Mutations in an antibody Fv against a Capnocytophaga DUF4065 domain-containing protein

The target is a DUF4065 domain-containing protein from Capnocytophaga: MSYNVNQVANWLIEKANNADNGDSITNLKLQKLLYYMQGYYLAVFGKPLFEEDIEAWQYGPVVPKSYDKFSTYGKGVLMPTSEGVASFKEEEEELLNEVFEVYNDYSAVGLMHKTHNEPTWKETPIGKGNVISKEKMSKYFATKIDWNA

The starting Fv, with VH and VL each numbered sequentially, is: VH: DVQLQESGPSLVKPSQTLSLTCSVTGDSVDGHVISWIRKFPGNRLEYMGFVSRSGGPLYNPSLKSRISITRDTSKNQYYLDLNSVTTEDTATYYCANLIGRYWGQGTLVTVSA VL: DIVLTQSPATLSVTPGNSVSLSCRASQSVKSLVHWYQQKSHESPRLLIKYASQSLSGIPSRFSGSGSGTDFTLSINSVETEDFGMYFCQQPQLFMRTFGGGTKLEIK

Predicted complex (target, then binder):
């Protein structure tokens, strides 16, 4: 039912690397994109995209398992791992493409600043182990479904 | 395969509430998010909105004050309520899945005194 | 709001000839455009997704191109069953809008 978070990450990395050539993805940016993917997926489909928890770290939301997977890149541009790319159902992929197109336009620092102003991160104590609940994410992102005019 | 069918009254008086039902049948019905779309005389299409599987709706801003989209998970039915209708709401109403691969046959609703 | 402007409003064609239908967005929608066909007394039918991606069960004479603000649906060698309305749609995150449509009719 839910997806492997590293395969979701590979989907994001591949999509970012195939965008126009200035648009590389770093570990910091990946973690913010995973947070937005999970939040909108929870709000629209009523279930998690991936089961792993998202924690409220100093520089915004992080999926620790995914962060650790890509830590050897430091601040560098990511490449997909050998775990493969997630294969989404057509309706799911439509949502995730839309989320990607909106949030990939931000820098990693820009996304960090956006997340610092969101109640999901703000109302969770900062620190490793401090989980942003899926319920809080679902409720917040349900209010954001109609975000652009 | 998924099949969608709209049902409800074909005539509604001004100021009343238009209420329609979309019934979803077939394989994998619980995997789809259902939207409402209408087509006006003159062939203009308008996306009206949907309700998520968690129950949070998204509505076209032009309809936000008058529209309610809900669902009954046990019946695989989706409901459209449009309050305070006028003759400008005369249209063929469709339900469809989110990407628009599956559509109902449409139901013409005329708003007149 | 993102406005989609379709042109021409009506396009007359002799079967066997090829046509191109235009959809222009008021701001960039990148590749997020879908194309639908609607024949008289039928429901809309998804032809092309994400500007250029073909779909199983759609004749190969239909193809899409474009990105940013300018999009084209091409029909190579129009057949009599192709007459009807064609709509573009941008599915940008719940602010989904349709173009005004192009009517394809027999010349």
């Amino acid at each position: 039912m839910s997806y492997n978070v590293n395969q979701v990450a590979n989907w994001l990395i591949e999509k970012a690397n195939n965008a126009d050539n200035g648009d590389s993805i770093t570990n910091l940016k990946l973690q913010k994109l995973l947070y937005y993917m999970q939040g909108y997926y929870l709000a629209v489909f009523g279930k998690p995209l991936f089961e792993e928890d998202i924690e409220a770290w100093q520089y915004g939301p992080v999926v620790p398992k995914s962060y650790d997977k890509f830590s050897t890149y430091g601040k560098g541009v990511l490449m997909p791992t050998s775990e493969g790319v997630a294969s989404f159902k057509e309706e799911e992929e439509e949502l995730l493409n839309e989320v990607f197109e909106v949030y990939n336009d931000y820098s990693a620092v820009g996304l960090m600043h956006k997340t610092h102003n969101e109640p999901t991160w703000k109302e969770t104590p900062i620190g490793k182990g401090n989980v942003i609940s899926k319920e809080k994410m679902s409720k917040y992102f349900a209010t954001k479904i109609d975000w652009n005019a | 395969d998924v099949q969608l069918q709209e049902s409800g009254p074909s005539l509604v008086k001004p100021s009343q509430t238009l209420s329609l039902t979309c019934s979803v049948t077939g394989d994998s019905v619980d995997g789809h998010v259902i939207s409402w779309i209408r087509k006006f005389p003159g062939n203009r299409l308008e996306y009206m909105g949907f309700v998520s599987r968690s129950g949070g709706p998204l509505y076209n801003p032009s309809l936000k004050s008058r529209i309610s989209i809900t669902r009954d998970t046990s019946k695989n039915q989706y409901y459209l309520d449009l309050n305070s209708v006028t003759t400008e709401d005369t249209a063929t109403y469709y339900c469809a899945n989110l990407i628009g691969r599956y559509w109902g046959q449409g139901t013409l609703v005329t708003v007149s005194a | 709001d993102i406005v989609l402007t379709q042109s021409p409003a009506t396009l007359s064609v002799t079967p066997g000839n090829s046509v191109s239908l235009s959809c222009r967005a008021s701001q960039s929608v990148k590749s997020l455009v879908h194309w639908y066909q609607q024949k008289s007394h039928e429901s809309p039918r998804l032809l092309i997704k994400y500007a250029s991606q073909s779909l199983s069960g759609i004749p190969s004479r239909f193809s899409g191109s474009g990105s940013g603000t300018d999009f084209t649906l091409s029909i190579n060698s129009v057949e009599t069953e192709d007459f009807g309305m064609y709509f573009c749609q941008q599915p940008q995150l719940f602010m989904r809008t349709f173009g005004g449509g192009t009517k394809l009719e027999i010349k």

All structures and changes in binding described here come from prediction, not measurement.

Round 1. Three mutations enter together: L to M at VH position 58, L to Y at VH position 98, and M to Q at VL position 95. VH L58 rests against target I145 and D146, VH L98 touches target E91 and hydrogen-bonds to it through the backbone, and VL M95 has no consistent partner. The predicted effect is positive, and this design becomes the incumbent. VH Y98 lies along target E91, E94 and L95 and hydrogen-bonds to target E98, while VH M58 and VL Q95 both reach target W147. Broader coverage probably helps, although no single mutation can be credited.

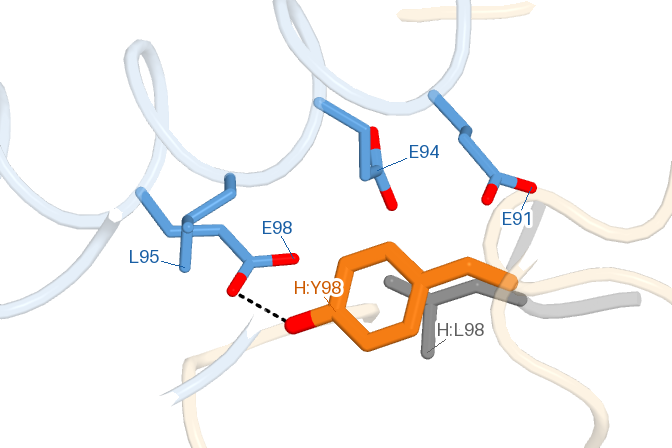
VH L to Y at position 98 beside target E91, E94, L95 and E98, with the old side chain gray, the new one orange and target residues blue. The close-ups each come from a single predicted structure, whose polar contacts are dashed; the text follows the consensus of the predictions, so the two can differ.

Round 2. The mutation is I to A at VH position 99, a CDR-H3 residue that touches target E90 and E94. The calculation favors it, and it is carried forward. The alanine sits against target E90 and E91, and VL K49 gains a salt bridge to target E94. Removing hydrophobic bulk may let these acidic residues pair more easily.

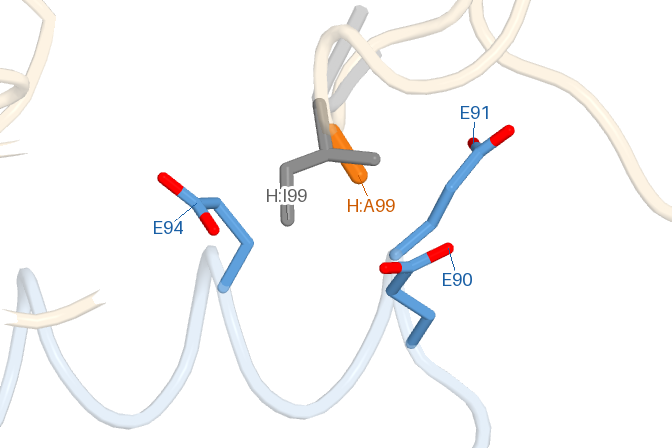
VH I to A at position 99, with target E90, E91 and E94.

Round 3. R to G at VH position 101 replaces a CDR-H3 arginine that lies against target E90 and forms a salt bridge with it. The predicted effect is negative, so the incumbent stands. Glycine makes no lasting contact, which suggests that the charge pair or its accompanying packing is useful.

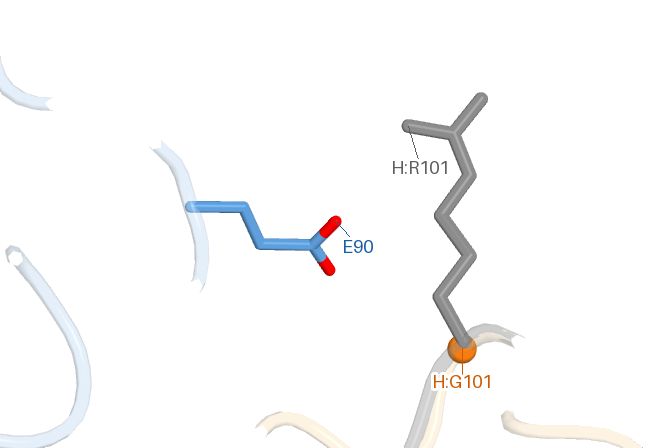
VH R to G at position 101, with target E90.

Round 4. In CDR-H2, Y to F at VH position 59 alters a residue that only grazes target W147. The predicted effect is neutral, and tyrosine is retained. Phenylalanine is equally peripheral, and a salt bridge between VH K64 and target D146 disappears. Neither that bridge nor the hydroxyl appears important.

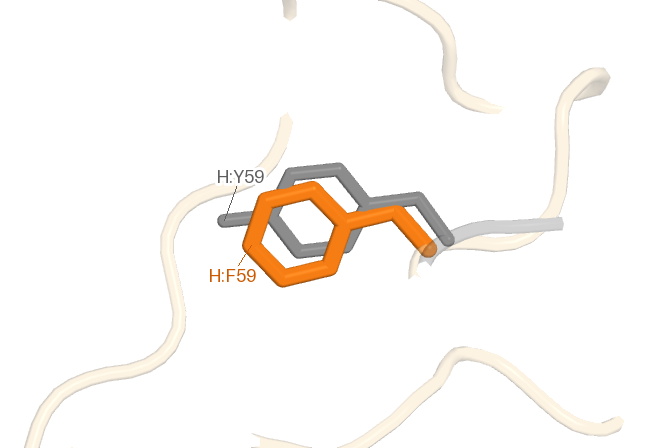
VH Y to F at position 59, with no target residue near enough to draw.

Round 5. S to N at VH position 52 changes a CDR-H2 serine that touches target V44 and hydrogen-bonds to the backbone of target A43. The calculation strongly disfavors it. Asparagine keeps both contacts, but VH R53 and S54 lose their hydrogen bonds to the target backbone at V44 and A43. The larger side chain probably displaces the adjoining loop.

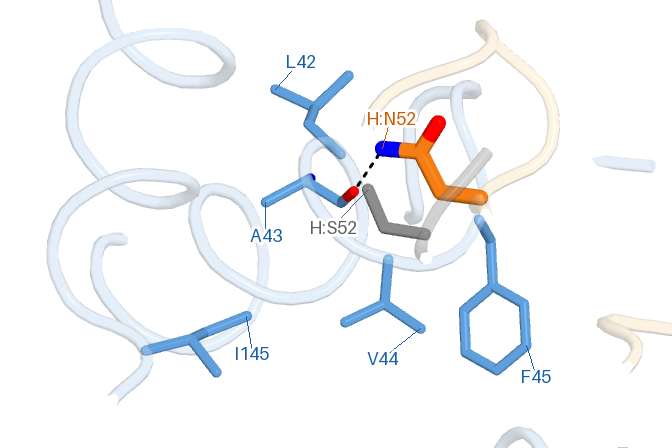
VH S to N at position 52, with target A43, V44 and F45.

Round 6. This round combines R to L at VH position 101, P to D at VL position 91, and F to L at VL position 94. The arginine pairs with target E90, the proline skims target E94 and E98, and the phenylalanine nestles among target Y40, V44, L95 and I145. The predicted effect is strongly negative. VH L101 cannot form a salt bridge, VL D91 brings negative charge near target E94 and E98, and VL L94 reaches only target I145. Repulsion and lost contacts may both contribute.

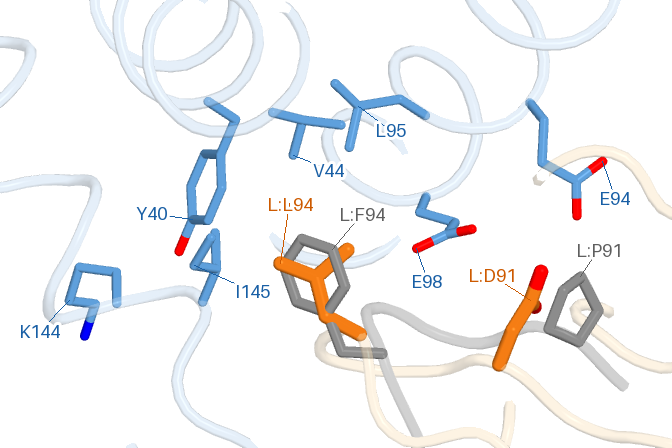
VL F to L at position 94 and P to D at position 91, with target Y40, V44, E94, L95, E98 and I145.

Round 7. R to H at VH position 101 accompanies L to A at VL position 32 and F to I at VL position 94. The original residues meet, respectively, target E90, target E101 and the hydrophobic patch around target V44. The calculation disfavors the set. Histidine touches target E90 without a salt bridge, and alanine loses contact. Isoleucine adds a backbone hydrogen bond to target E98 but keeps only I145 of the target patch. Any of these losses could be responsible.

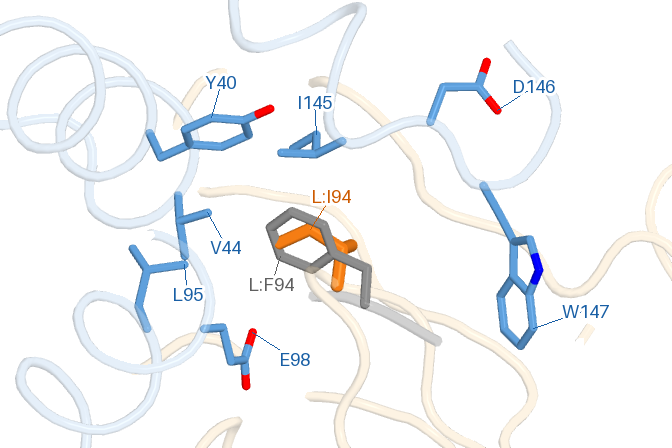
VL F to I at position 94, with target Y40, V44, L95, E98 and I145.

Round 8. The same sites, facing target E90, target E101 and the hydrophobic patch, receive R to I at VH position 101, L to Y at VL position 32, and F to L at VL position 94. A large negative effect is predicted. VL Y32 extends to target N97, but VH I101 carries no charge and VL L94 again touches only target I145. The added contact apparently cannot offset the losses.

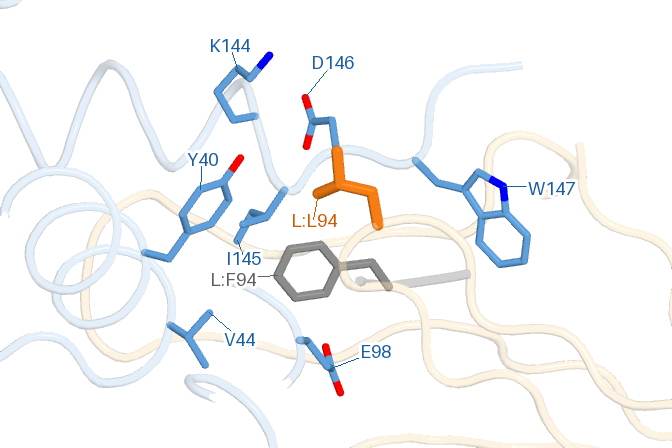
VL F to L at position 94, with target Y40, V44 and I145.

Round 9. G to V at VH position 56 replaces a CDR-H2 glycine that scarcely reaches target I145. The mutation is favored by the calculation and joins the incumbent. Valine packs against target I145, VH V33 gains target V44, and VL D1 meets target W147. Added nonpolar contact likely outweighs the lost salt bridge between VH K64 and target D146.

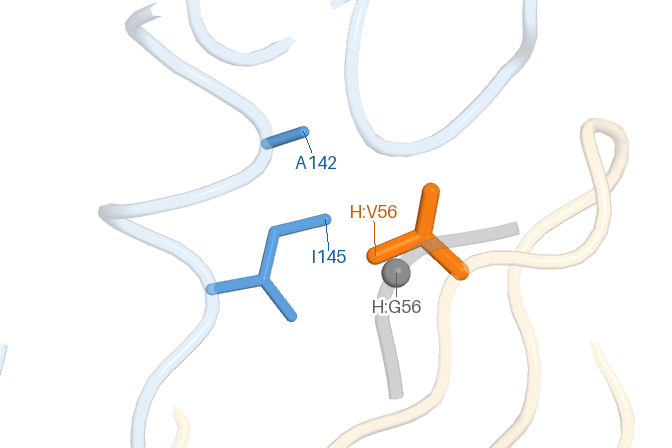
VH G to V at position 56, with target A142 and I145.

Round 10. In CDR-H1, V to G at VH position 33 replaces a side chain resting on target V44 and F45. The predicted effect is strongly negative. Glycine merely brushes target E91, and VH S52 and R53 lose their hydrogen bonds to the target backbone, although VH H32 picks up contacts. Valine seems both to cover hydrophobic surface and to help position CDR-H2.

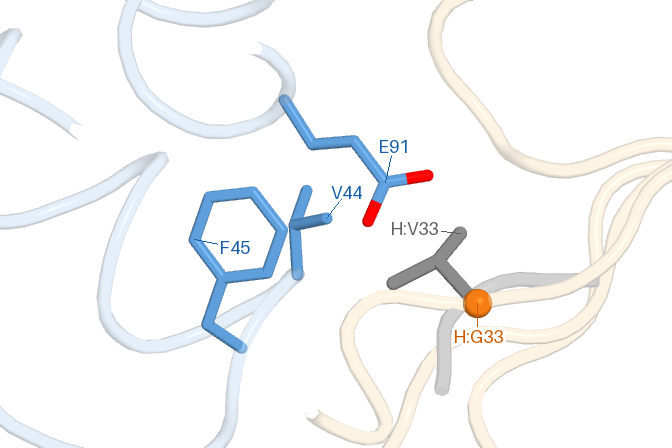
VH V to G at position 33, with target V44, F45 and E91.

Round 11. The mutation is R to Y at VH position 53. This arginine shares a backbone hydrogen bond with target V44, touches target F45, pairs with target E91 and lies near the like charge of target K47. The calculation disfavors the change. Tyrosine preserves the target V44 and F45 contacts but not the salt bridge, and VH S52 loses its bond to target A43. The rigid ring may fit this loop poorly.

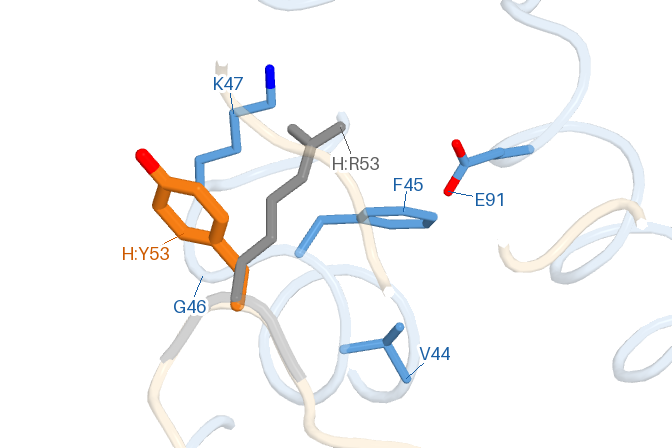
VH R to Y at position 53, with target V44, F45, K47 and E91.

Round 12. VL receives L to M at position 32, F to L at position 94, and R to F at position 96. The leucine touches target E101, the phenylalanine fills the hydrophobic patch, and the arginine pairs with target E98. Together they have a negative predicted effect. VL M32 adds contact with target E98, but VL F96 lacks the salt bridge and VL L94 retains only target I145. The two CDR-L3 losses are plausible causes, though neither is isolated.

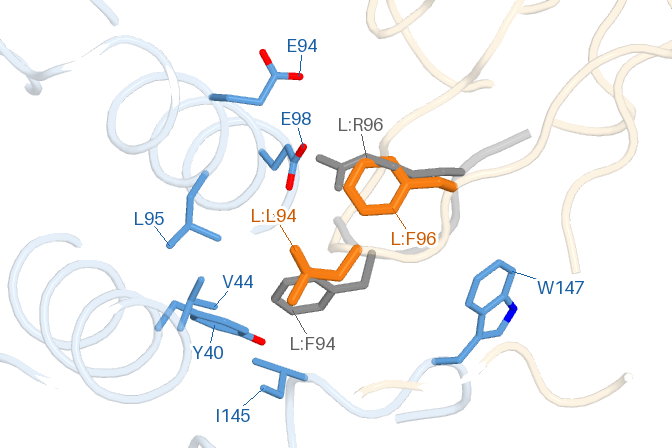
VL F to L at position 94 and R to F at position 96, with target Y40, V44, E98, I145 and W147.

Round 13. V to Y at VH position 33 revisits the valine lying on target V44 and F45. It is disfavored by the calculation. Tyrosine keeps both partners and adds target E91, yet VH S52 loses its bond to target A43 and VH R53 leaves target F45. The ring probably gains its contacts by crowding CDR-H2.

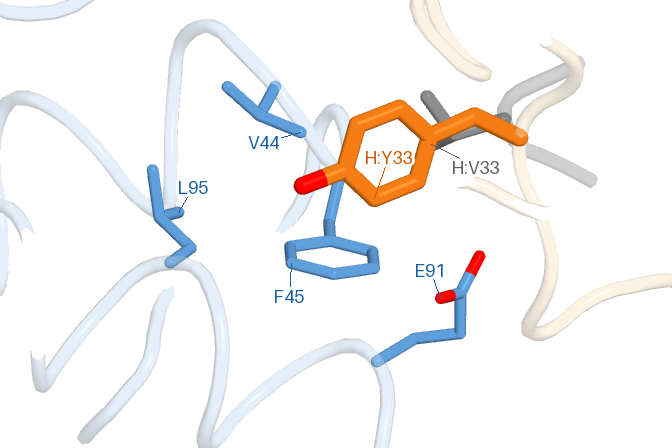
VH V to Y at position 33, with target V44, F45, E91 and L95.

Round 14. VH receives V to W at position 33, Y to F at position 98, and R to H at position 101. The valine covers target V44 and F45, the tyrosine runs along the acidic helix and hydrogen-bonds to target E98, and the arginine pairs with target E90. The calculation strongly disfavors this combination. The modelled complex is too uncertain for its contacts to explain why.

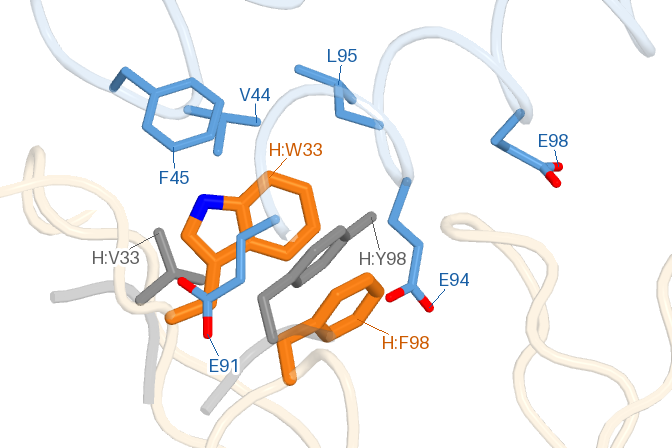
VH Y to F at position 98 and V to W at position 33, with target V44, F45, E91, E94, L95 and E98.

Round 15. L to W at VL position 93 changes a CDR-L3 leucine seated among target Y40, E98, V99 and V102. The predicted effect is negative. Tryptophan keeps only target V102, and VH V56 loses target I145. The indole is probably too large for the space that leucine occupies.

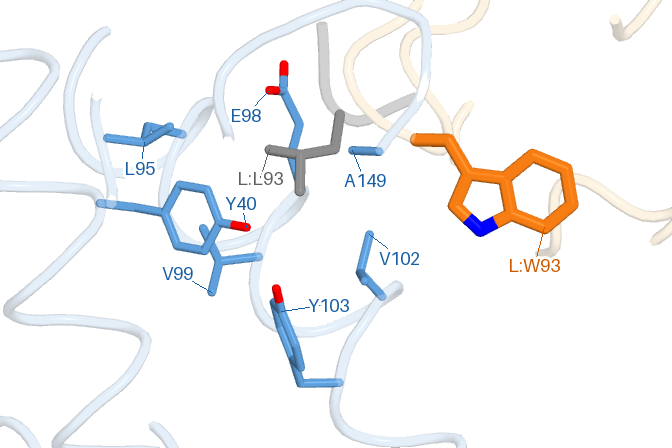
VL L to W at position 93, with target Y40, E98, V99 and V102.

Round 16. V to T at VH position 33 is combined with K to R at VL position 49 and F to I at VL position 94. The valine touches target V44 and F45, the framework lysine bridges target E90 and E94, and the phenylalanine occupies the hydrophobic patch. The set is strongly disfavored by the calculation. Arginine preserves both bridges, but threonine makes only glancing contact, and isoleucine trades the patch for a backbone hydrogen bond to target W147. Lost hydrophobic packing is a likely contributor.

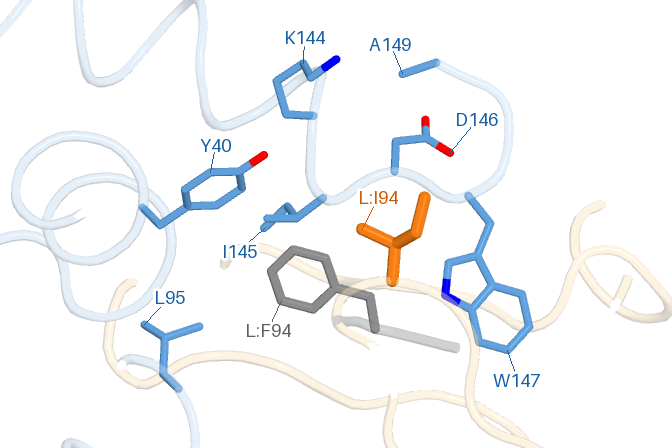
VL F to I at position 94, with target Y40, L95, I145, W147 and A149.

Round 17. R to N at VH position 53 replaces the arginine that contacts target V44 and F45 and pairs with target E91. The prediction is essentially unchanged, and the incumbent stays. Asparagine keeps the target V44 and F45 contacts and adds a hydrogen bond to the latter's backbone. The salt bridge thus appears replaceable, perhaps because the new bond and relief from repulsion by target K47 compensate.

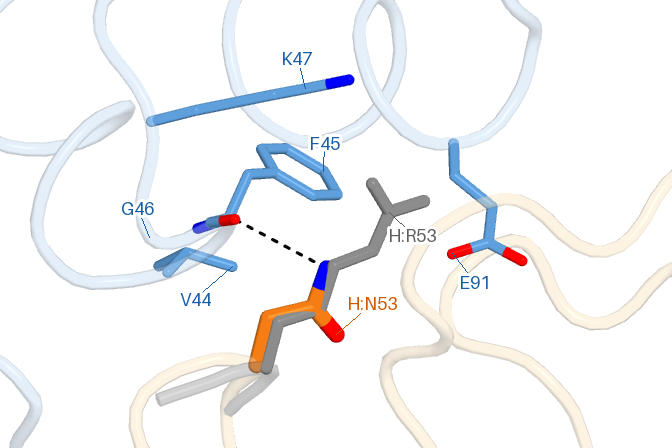
VH R to N at position 53, with target V44, F45, K47 and E91.

The best design carries VH V56, M58, Y98 and A99 and VL Q95, from rounds 1, 2 and 9. The calculation strongly favors it over the start and models its interface with confidence. Its sequence is: VH: DVQLQESGPSLVKPSQTLSLTCSVTGDSVDGHVISWIRKFPGNRLEYMGFVSRSGVPMYNPSLKSRISITRDTSKNQYYLDLNSVTTEDTATYYCANYAGRYWGQGTLVTVSA VL: DIVLTQSPATLSVTPGNSVSLSCRASQSVKSLVHWYQQKSHESPRLLIKYASQSLSGIPSRFSGSGSGTDFTLSINSVETEDFGMYFCQQPQLFQRTFGGGTKLEIK

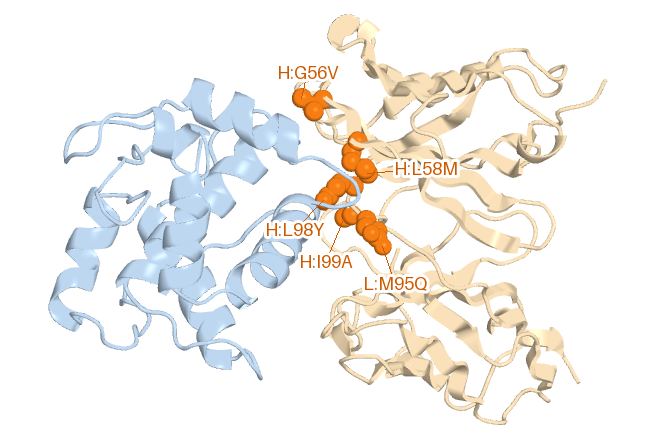
The whole final complex, with the target pale blue, the binder pale orange and side chains that differ from the start as orange spheres.

Against this target, the predictions favor closely fitted hydrophobic side chains alongside basic and polar partners for the acidic helix. The hydrophobic surface suits valine at VH 33 against target V44 and F45, valine at VH 56 against target I145, and leucine at VL 93. Phenylalanine appears preferable at VL 94, although it is only ever replaced alongside other mutations. Along the helix, the favored design pairs VH R101 with target E90, VL K49 with target E90 and E94, VL R96 with target E98, and VL K30 with target E101 and D105, while VH 99 stays small. VH Y98 on the helix and VH M58 and VL Q95 at target W147 are supported as a group.

The predictions also favor a small serine at VH 52, which preserves the CDR-H2 hydrogen bonds to the target backbone. They argue against glycine at VH 33 or 101, against large rings at VH 33, VH 53 or VL 93, and, less directly, against placing an acid beside target E94 and E98.